The target is a KilA-N domain-containing protein from Megamimivirinae.

Target sequence: MNKIHNKIYPKDDIRNIIAENINDRYGYGTLSSHKVVLMKENGYVNISNILQKNKKNFNDWLKESKELIDGIEKIYGVPKNKQYFNIRDKNKDINGLYIYPNLAILIIMWCDINYSLKVSKIINC

Starting nanobody, numbered sequentially along the chain: QVQLVESGGGLVQAGGSLRLSCAASGSISGALFAGWYRQAPGKQRELVAAILLNGMIFYADSVKGRFTLSRDNAKNTVYLQMNSLKPEDTAVYYCNVYINNKYWGQGTQVTVSS

Backbone model:
């Protein structure tokens, strides 16, 4: 596995957590004590393993997250169907469901902290 | 290690206001998540408000329009301004900050009397 040290991201970019390369397009990082795979292009996070480990269902999260999804589309211009998607790859660590960085943080917190997520409104500061 | 101390809770009549503070012992400017949860007796913990990457702030539907989250990086403090309080807002409020690890305060009680 290759290590990424010569790429500089903005200081508040989730990709700064990447500590080990898988290949040119993917790397490992640690998010809330979970080892995760990130896409280097956009910072999307593979959430399949943490969901499976915690016996959580992504569709259950989506049902409570429609306003979050709508807000990301409105504020950041990311179409709803591009905020999460599946990747198939020969490397099984890469396979899985990838999601927009801010949503990944919320899902990981949801898995770690048993909390209710109600319909939310997004405001960009 | 970062320590978080909540303050500003208390007893208030419905329609009143409180401002919660969460003072961190270290820098919070690089946090991935900074926000507030609440838990009422016998209920699941609820995510109330958070500030995330790129300055994105979100609120639970139950508090939007009434609560305002802010952060003062110079003071390493996160604030929750709670206006138009309802008895349903009665809970222990917990500050949570995620930098390299998750850090929690001990909680502060908010009680809204009718």
């Amino acid at each position: 596995m290759n290590k990424i040290h010569n790429k500089i991201y903005p200081k508040d970019d989730i990709r700064n957590i990447i500590a080990e390369n898988i290949n040119d397009r993917y790397g490992y990082g640690t998010l809330s004590s979970h080892k995760v795979v990130l896409m280097k292009e956009n910072g999307y996070v593979n959430i399949s393993n943490i969901l499976q480990k915690n016996k959580k269902n992504f569709n259950d999260w989506l049902k409570e997250s429609k306003e979050l999804i709508d807000g990301i589309e409105k504020i950041y211009g990311v179409p709803k169907n591009k905020q999460y998607f599946n990747i198939r790859d020969k490397n099984k660590d890469i396979n899985g469901l990838y999601i927009y960085p801010n949503l990944a943080i919320l899902i990981i917190m949801w898995c770690d902290i048993n909390y209710s997520l109600k319909v939310s409104k997004i405001i960009n500061c | 290690q970062v320590q978080l101390v909540e303050s500003g809770g208390g007893l208030v009549q419905a329609g009143g206001s409180l401002r919660l503070s969460c003072a961190a012992s270290g820098s919070i400017s690089g946090a991935l998540f900074a926000g507030w949860y609440r838990q009422a007796p016998g209920k699941q913990r609820e995510l109330v408000a958070a500030i995330l990457l790129n300055g994105m702030i979100f609120y639970a539907d139950s508090v939007k329009g009434r609560f305002t989250l802010s952060r003062d990086n110079a003071k390493n403090t996160v604030y929750l301004q709670m206006n138009s309080l309802k008895p349903e807002d009665t809970a222990v409020y917990y500050c949570n900050v995620y930098i390299n690890n998750k850090y929690w305060g001990q909680g502060t009680q908010v009680t809204v009397s009718s």

None of these binders was made or assayed; their structures and binding effects are all predictions.

## Trial 1: positions 53, 98 and 102

The starting nanobody, the first template, received L to I at position 53, Y to D at position 98 and K to R at position 102. Predicted affinity was essentially unchanged. In CDR2, I53 lost a backbone hydrogen bond to target N102 but reached target I105. In CDR3, D98 still touched target S32, and R102 preserved the salt bridge to target D112. The template stayed as it was.

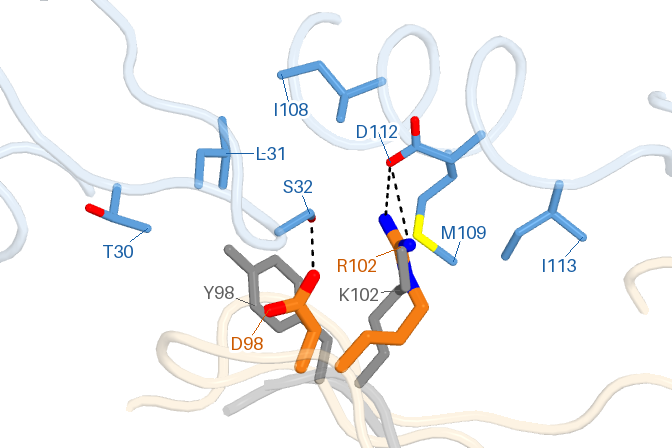
K to R at position 102 and Y to D at position 98 near target S32 and D112, with old side chains gray, new ones orange and target residues blue. In every panel, a dashed line is a polar contact in that particular model; the text follows the consensus of the predictions, so the two can differ.

## Trial 2: position 33

Changing F to T at position 33, in CDR1, was computed to be unfavorable. The phenylalanine had rested against target L106 and M109, whereas threonine reached only M109. A small, partly polar side chain probably covered this hydrophobic helix face less well.

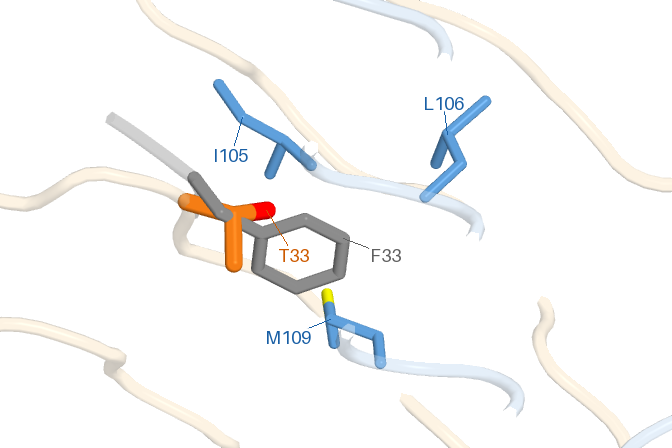
F to T at position 33, beside target I105, L106 and M109.

## Trial 3: positions 54 and 56

CDR2 received N to R at position 54 and M to L at position 56. The pair was superior by the score and entered the template. Binder N54 had only grazed the target, but R54 lay against target Y76 and hydrogen-bonded to Y76 and Y100. Binder L56 kept methionine's contacts with target Y76, N102 and I122, losing I72. Arginine's reach may have helped, although neither change was tried alone.

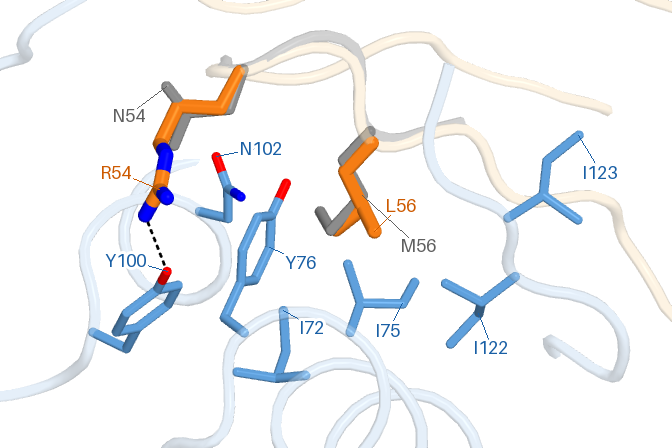
N to R at position 54 and M to L at position 56, near target Y76, Y100 and I122.

## Trial 4: positions 29 and 33

Combining S to Q at position 29 with F to M at position 33 left predicted affinity about level, and neither was kept. Either residue at position 29 merely brushed target K11. Binder M33 held target I105 and L106 while releasing M109, suggesting that a long, flexible hydrophobic chain could stand in for the ring.

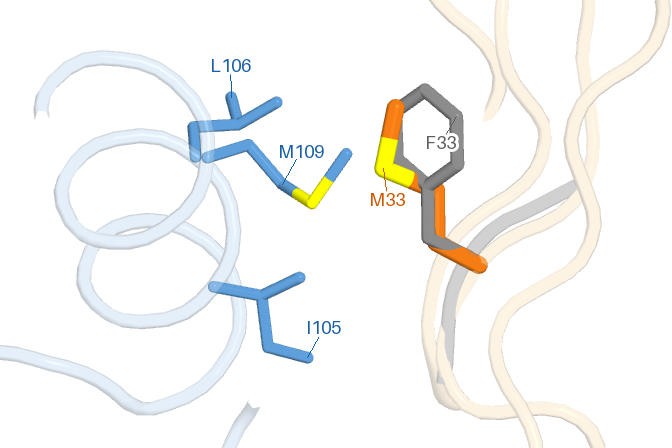
F to M at position 33, with target I105, L106 and M109.

## Trial 5: position 33

With F to I at position 33, predicted affinity was lower. Isoleucine touched target I105 but missed L106 and M109, and the binder's framework lost hydrogen bonds to target S116. Like threonine, isoleucine branches near the backbone and has limited reach, so hydrophobicity alone was apparently insufficient.

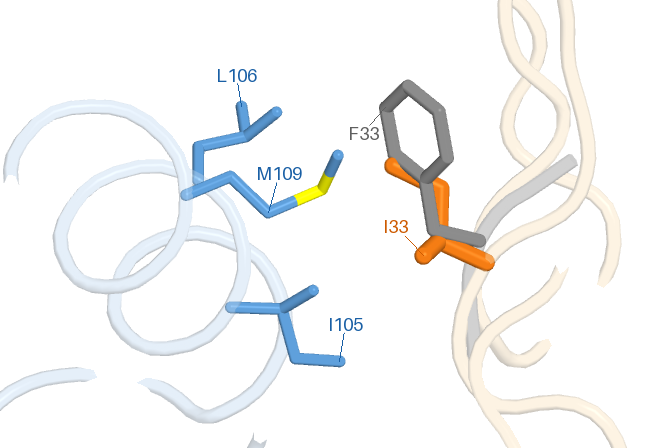
F to I at position 33, alongside target I105, L106 and M109.

## Trial 6: position 98

The change of Y to A at position 98 was computed to be neutral and was not adopted. Most of the packing against target S32 disappeared, while binder N100 gained backbone hydrogen bonds with target S32 and S33. The ring seemed dispensable, perhaps because the CDR3 backbone compensated.

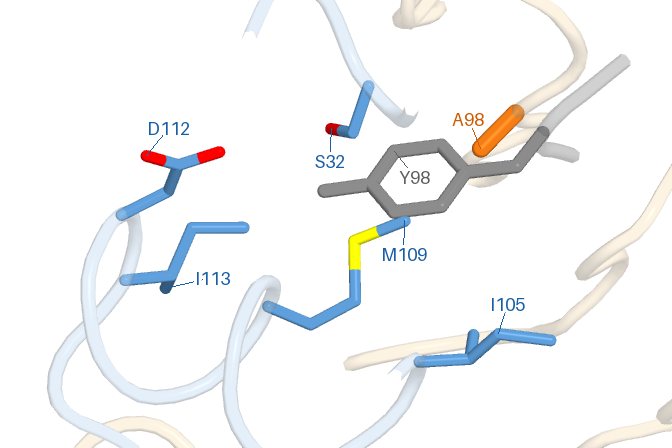
Y to A at position 98, near target S32 and M109.

## Trial 7: positions 32 and 53

A variant with L to M at position 32 and L to V at position 53 was inferior by the score. Binder M32 added a contact with target I14, but the shorter V53 lost target I105, and binder F58 lost target I122. The missing packing may have outweighed the gain, though the two changes could not be separated.

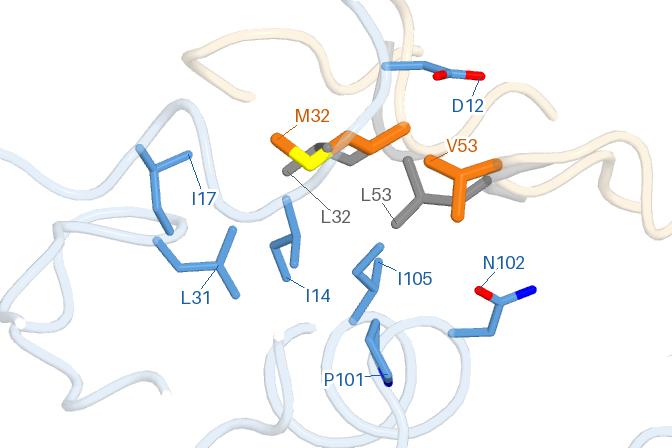
L to M at position 32 and L to V at position 53, near target D12, I14 and I105.

## Trial 8: position 58

Predicted affinity was higher after F to L at position 58, and this CDR2 change was carried forward. Leucine retained target L106 and V119 but gave up L117 and I122. Binder L52 gained target I105, while framework hydrogen bonds to target S116 were lost. These contacts did not readily explain the improvement; leucine may simply have fitted the hydrophobic site more comfortably.

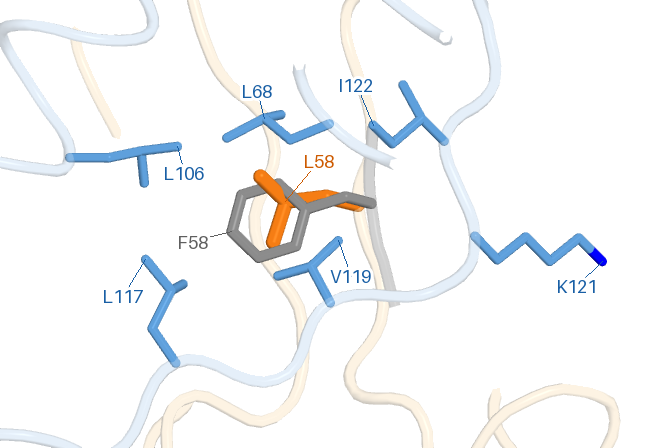
F to L at position 58, among target L106, L117, V119 and I122.

## Trial 9: positions 56 and 98

Together, L to P at position 56 and Y to R at position 98 were computed to be strongly unfavorable. Binder R98 formed a salt bridge with target D112, but P56 lost target N102, and its CDR2 neighbors lost packing against target I105 and Y76. Proline restricts the backbone and may have distorted the loop, though it was not tried alone.

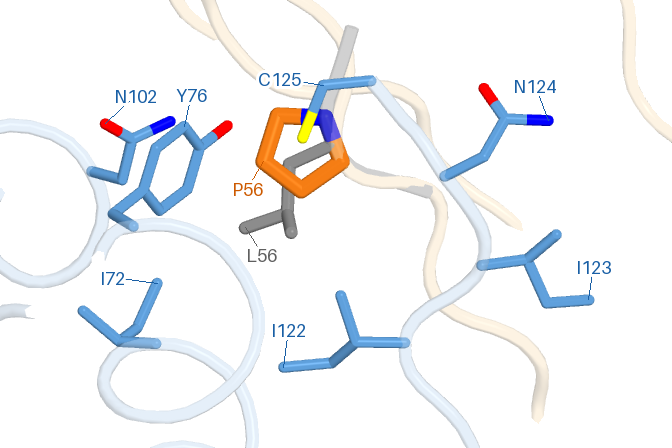
L to P at position 56, beside target Y76, N102 and I122.

## Trial 10: positions 55, 59 and 101

This trial combined G to R at position 55, Y to W at position 59 and N to K at position 101. The variant was far inferior by the score and could not be placed reliably on the target. In the template, G55 and Y59 had paired with the target backbone, at C125 and at S120 and K121 respectively, while binder N101 hardly made contact. Bulkier residues might have disrupted that pairing.

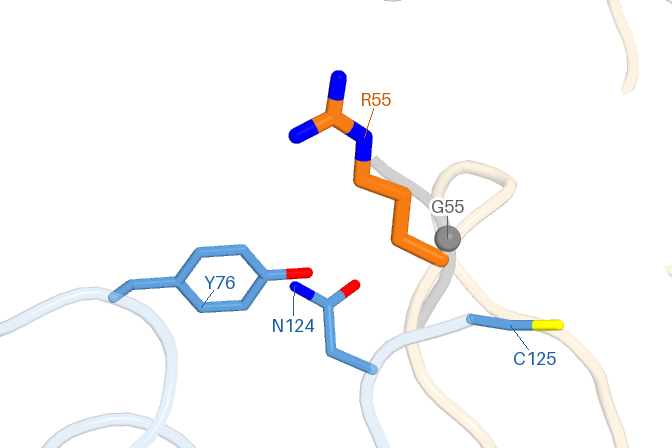
G to R at position 55 near target Y76, N124 and C125, with the variant overlaid on the template's pose.

## Trial 11: positions 52, 57 and 58

The changes were L to K at position 52, I to L at position 57 and L to V at position 58. Predicted affinity was much lower, and no dependable binding arrangement emerged. Binder L52 had contacted target N102, I105 and L106, with I57 against target I123 and L58 against target L106 and V119. Burying lysine's charge in such hydrophobic surroundings was a plausible but unproven cause.

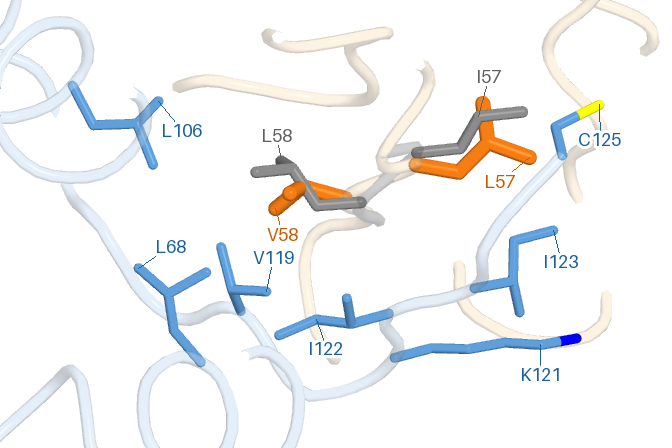
I to L at position 57 and L to V at position 58 near target L106, V119 and I123, superimposed on the template's pose.

## Trial 12: positions 53, 98 and 99

The combination of L to I at position 53, Y to A at position 98 and I to A at position 99 was computed to be favorable and became the template. Binder I53 kept leucine's contacts and added target D12. Binder A98 largely withdrew from target L31 and S32, while A99 made a backbone hydrogen bond with that serine, where isoleucine had made no consistent contact. Smaller side chains may have let the CDR3 backbone approach, but no single change could be credited.

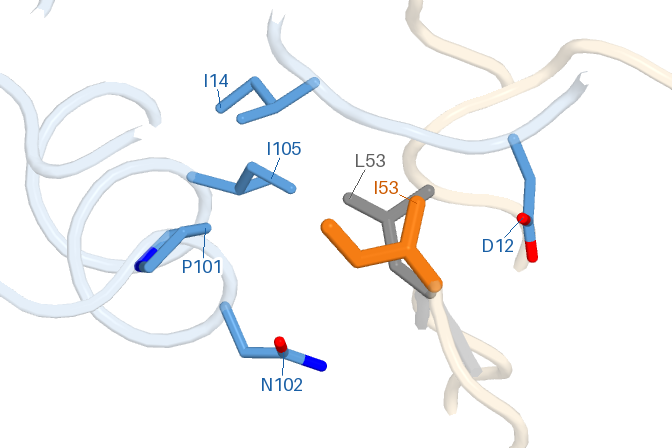
L to I at position 53, with target D12, I14, N102 and I105.

## Trial 13: position 96

On its own, N to K at position 96 gave higher predicted affinity and joined the template. Asparagine had scarcely reached target M109. Lysine lay against it and formed a salt bridge with target D112. This CDR3 site probably suited both parts of lysine, with the hydrocarbon stem meeting methionine and the charged tip meeting aspartate.

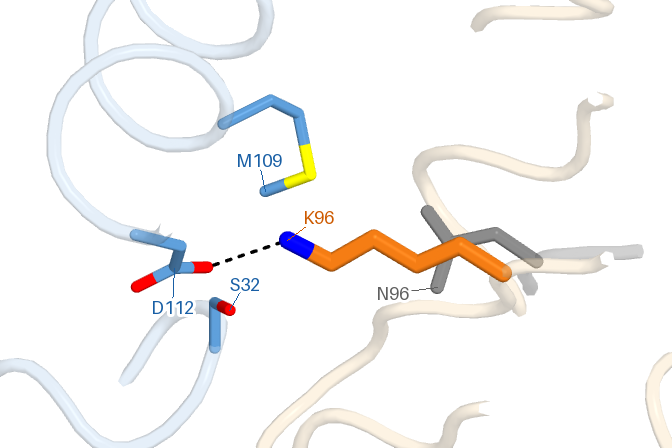
N to K at position 96, near target M109 and D112.

## Trial 14: positions 53 and 57

A variant carrying I to L at position 53 and I to T at position 57 was comparable by the score, so the template stood. Binder L53 made the same contacts as isoleucine. Binder T57 lost packing against target C125 but kept the backbone hydrogen bond with target I123, suggesting that the main chain mattered more here than the side chain.

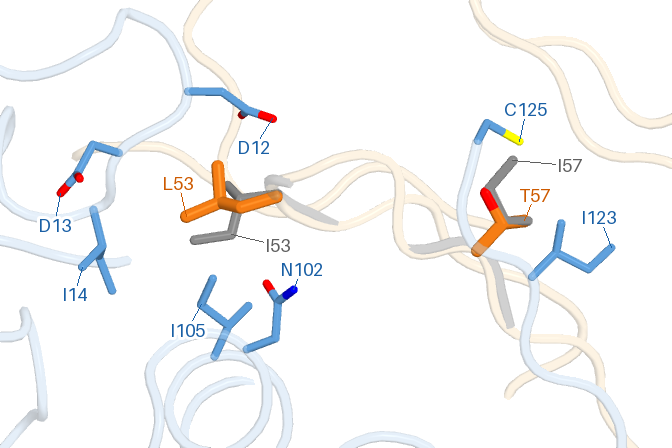
I to L at position 53 and I to T at position 57, near target I14, I105, I123 and C125.

## Trial 15: position 56

Changing L to S at position 56 lowered predicted affinity. Leucine had packed against target Y76, N102 and I122; serine instead hydrogen-bonded to the first two and lost the third. New hydrogen bonds must compete with water, and these apparently did not repay the lost packing.

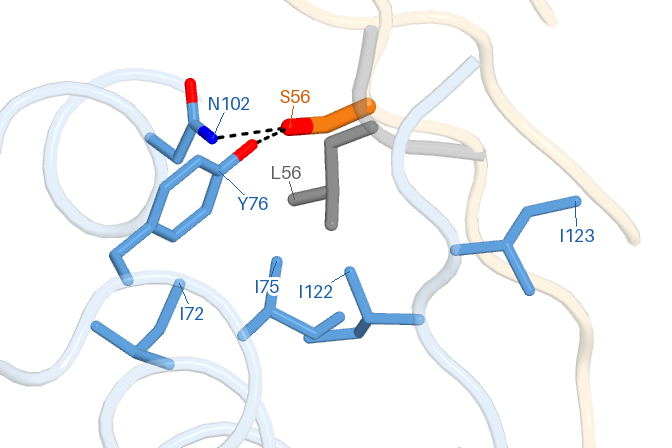
L to S at position 56, beside target Y76, N102 and I122.

## Trial 16: positions 32, 53 and 56

The template received L to I at position 32, I to F at position 53 and L to F at position 56. The result was markedly inferior by the score. Binder I32 added target I105 and binder F56 added target I72, but F53 lost target D12, I105 and the backbone hydrogen bond to N102. Binder R45 also lost hydrogen bonds to target N114 and S116. The rings may have crowded CDR2 and shifted the nanobody.

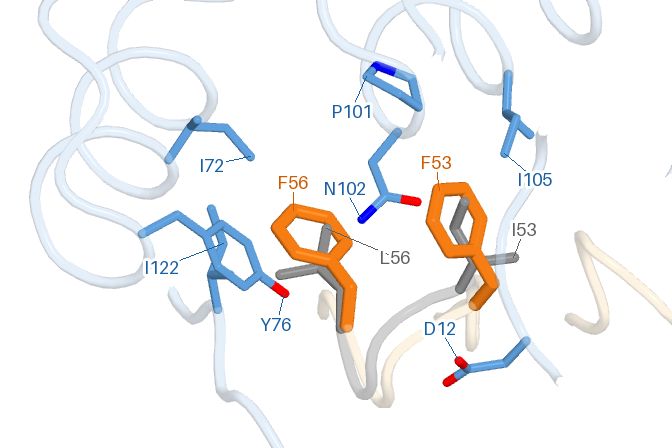
I to F at position 53 and L to F at position 56, among target I72, Y76, P101 and N102.

## Trial 17: positions 52 and 55

Pairing L to P at position 52 with G to R at position 55 was computed to be highly unfavorable. Binder P52 kept target I105 and L106 but lost N102, while R55 retained the backbone bond with target C125. Framework contacts with target N114 and S116 were also lost. Adding proline and removing glycine both limit backbone shape, which may explain more than these modest contact losses did.

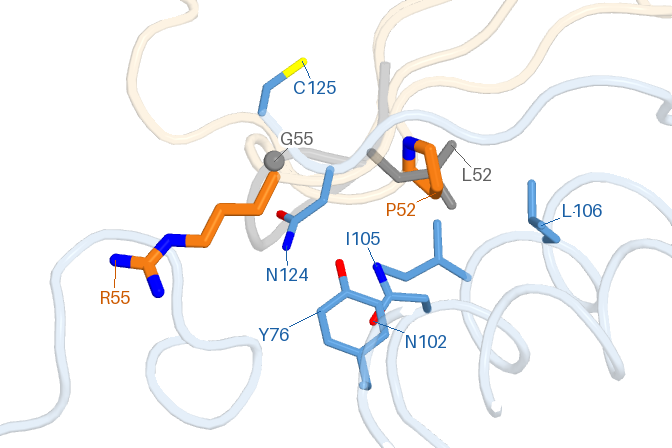
L to P at position 52 and G to R at position 55, near target N102, I105, L106 and C125.

## What the predictions favor

The best design was the template from trial 13, which had a confidently modelled interface and far higher predicted affinity than the start. It carried the new residues I53, R54, L56, L58, K96, A98 and A99.

Final sequence: QVQLVESGGGLVQAGGSLRLSCAASGSISGALFAGWYRQAPGKQRELVAAILIRGLILYADSVKGRFTLSRDNAKNTVYLQMNSLKPEDTAVYYCKVAANNKYWGQGTQVTVSS

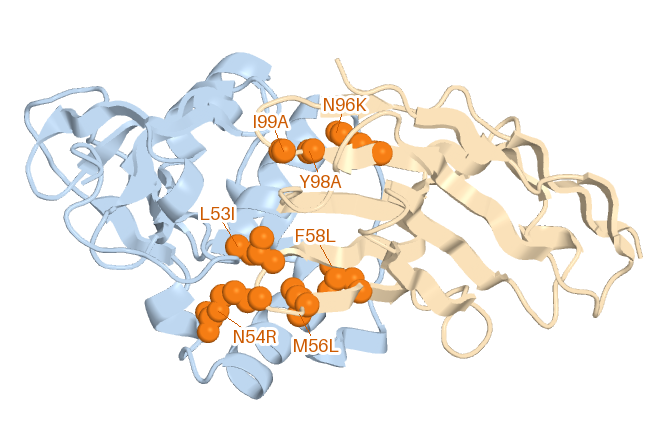
The final complex, with the target pale blue, the binder pale orange and side chains differing from the start as orange spheres.

The predictions favor a binder that covers target I105, L106 and M109 with hydrophobic side chains, including phenylalanine or perhaps methionine at binder position 33. In CDR2 they favor leucine at 52, 56 and 58, isoleucine or leucine at 53, and arginine at 54 beside target Y76. Binder G55, I57 and Y59 pair their backbones with the target's C-terminal stretch, while framework R45 and L47 hold target Y115 and S116. In CDR3, positive side chains at 96 and 102 suit target D112, and alanines at 98 and 99 appear to permit backbone bonding near target S32.

The predictions argue against short, branched residues at binder position 33 and serine at 56. Less certainly, because these changes came in combinations, they also disfavor proline at 52 or 56, lysine at 52, arginine at 55, and paired aromatic rings at 53 and 56.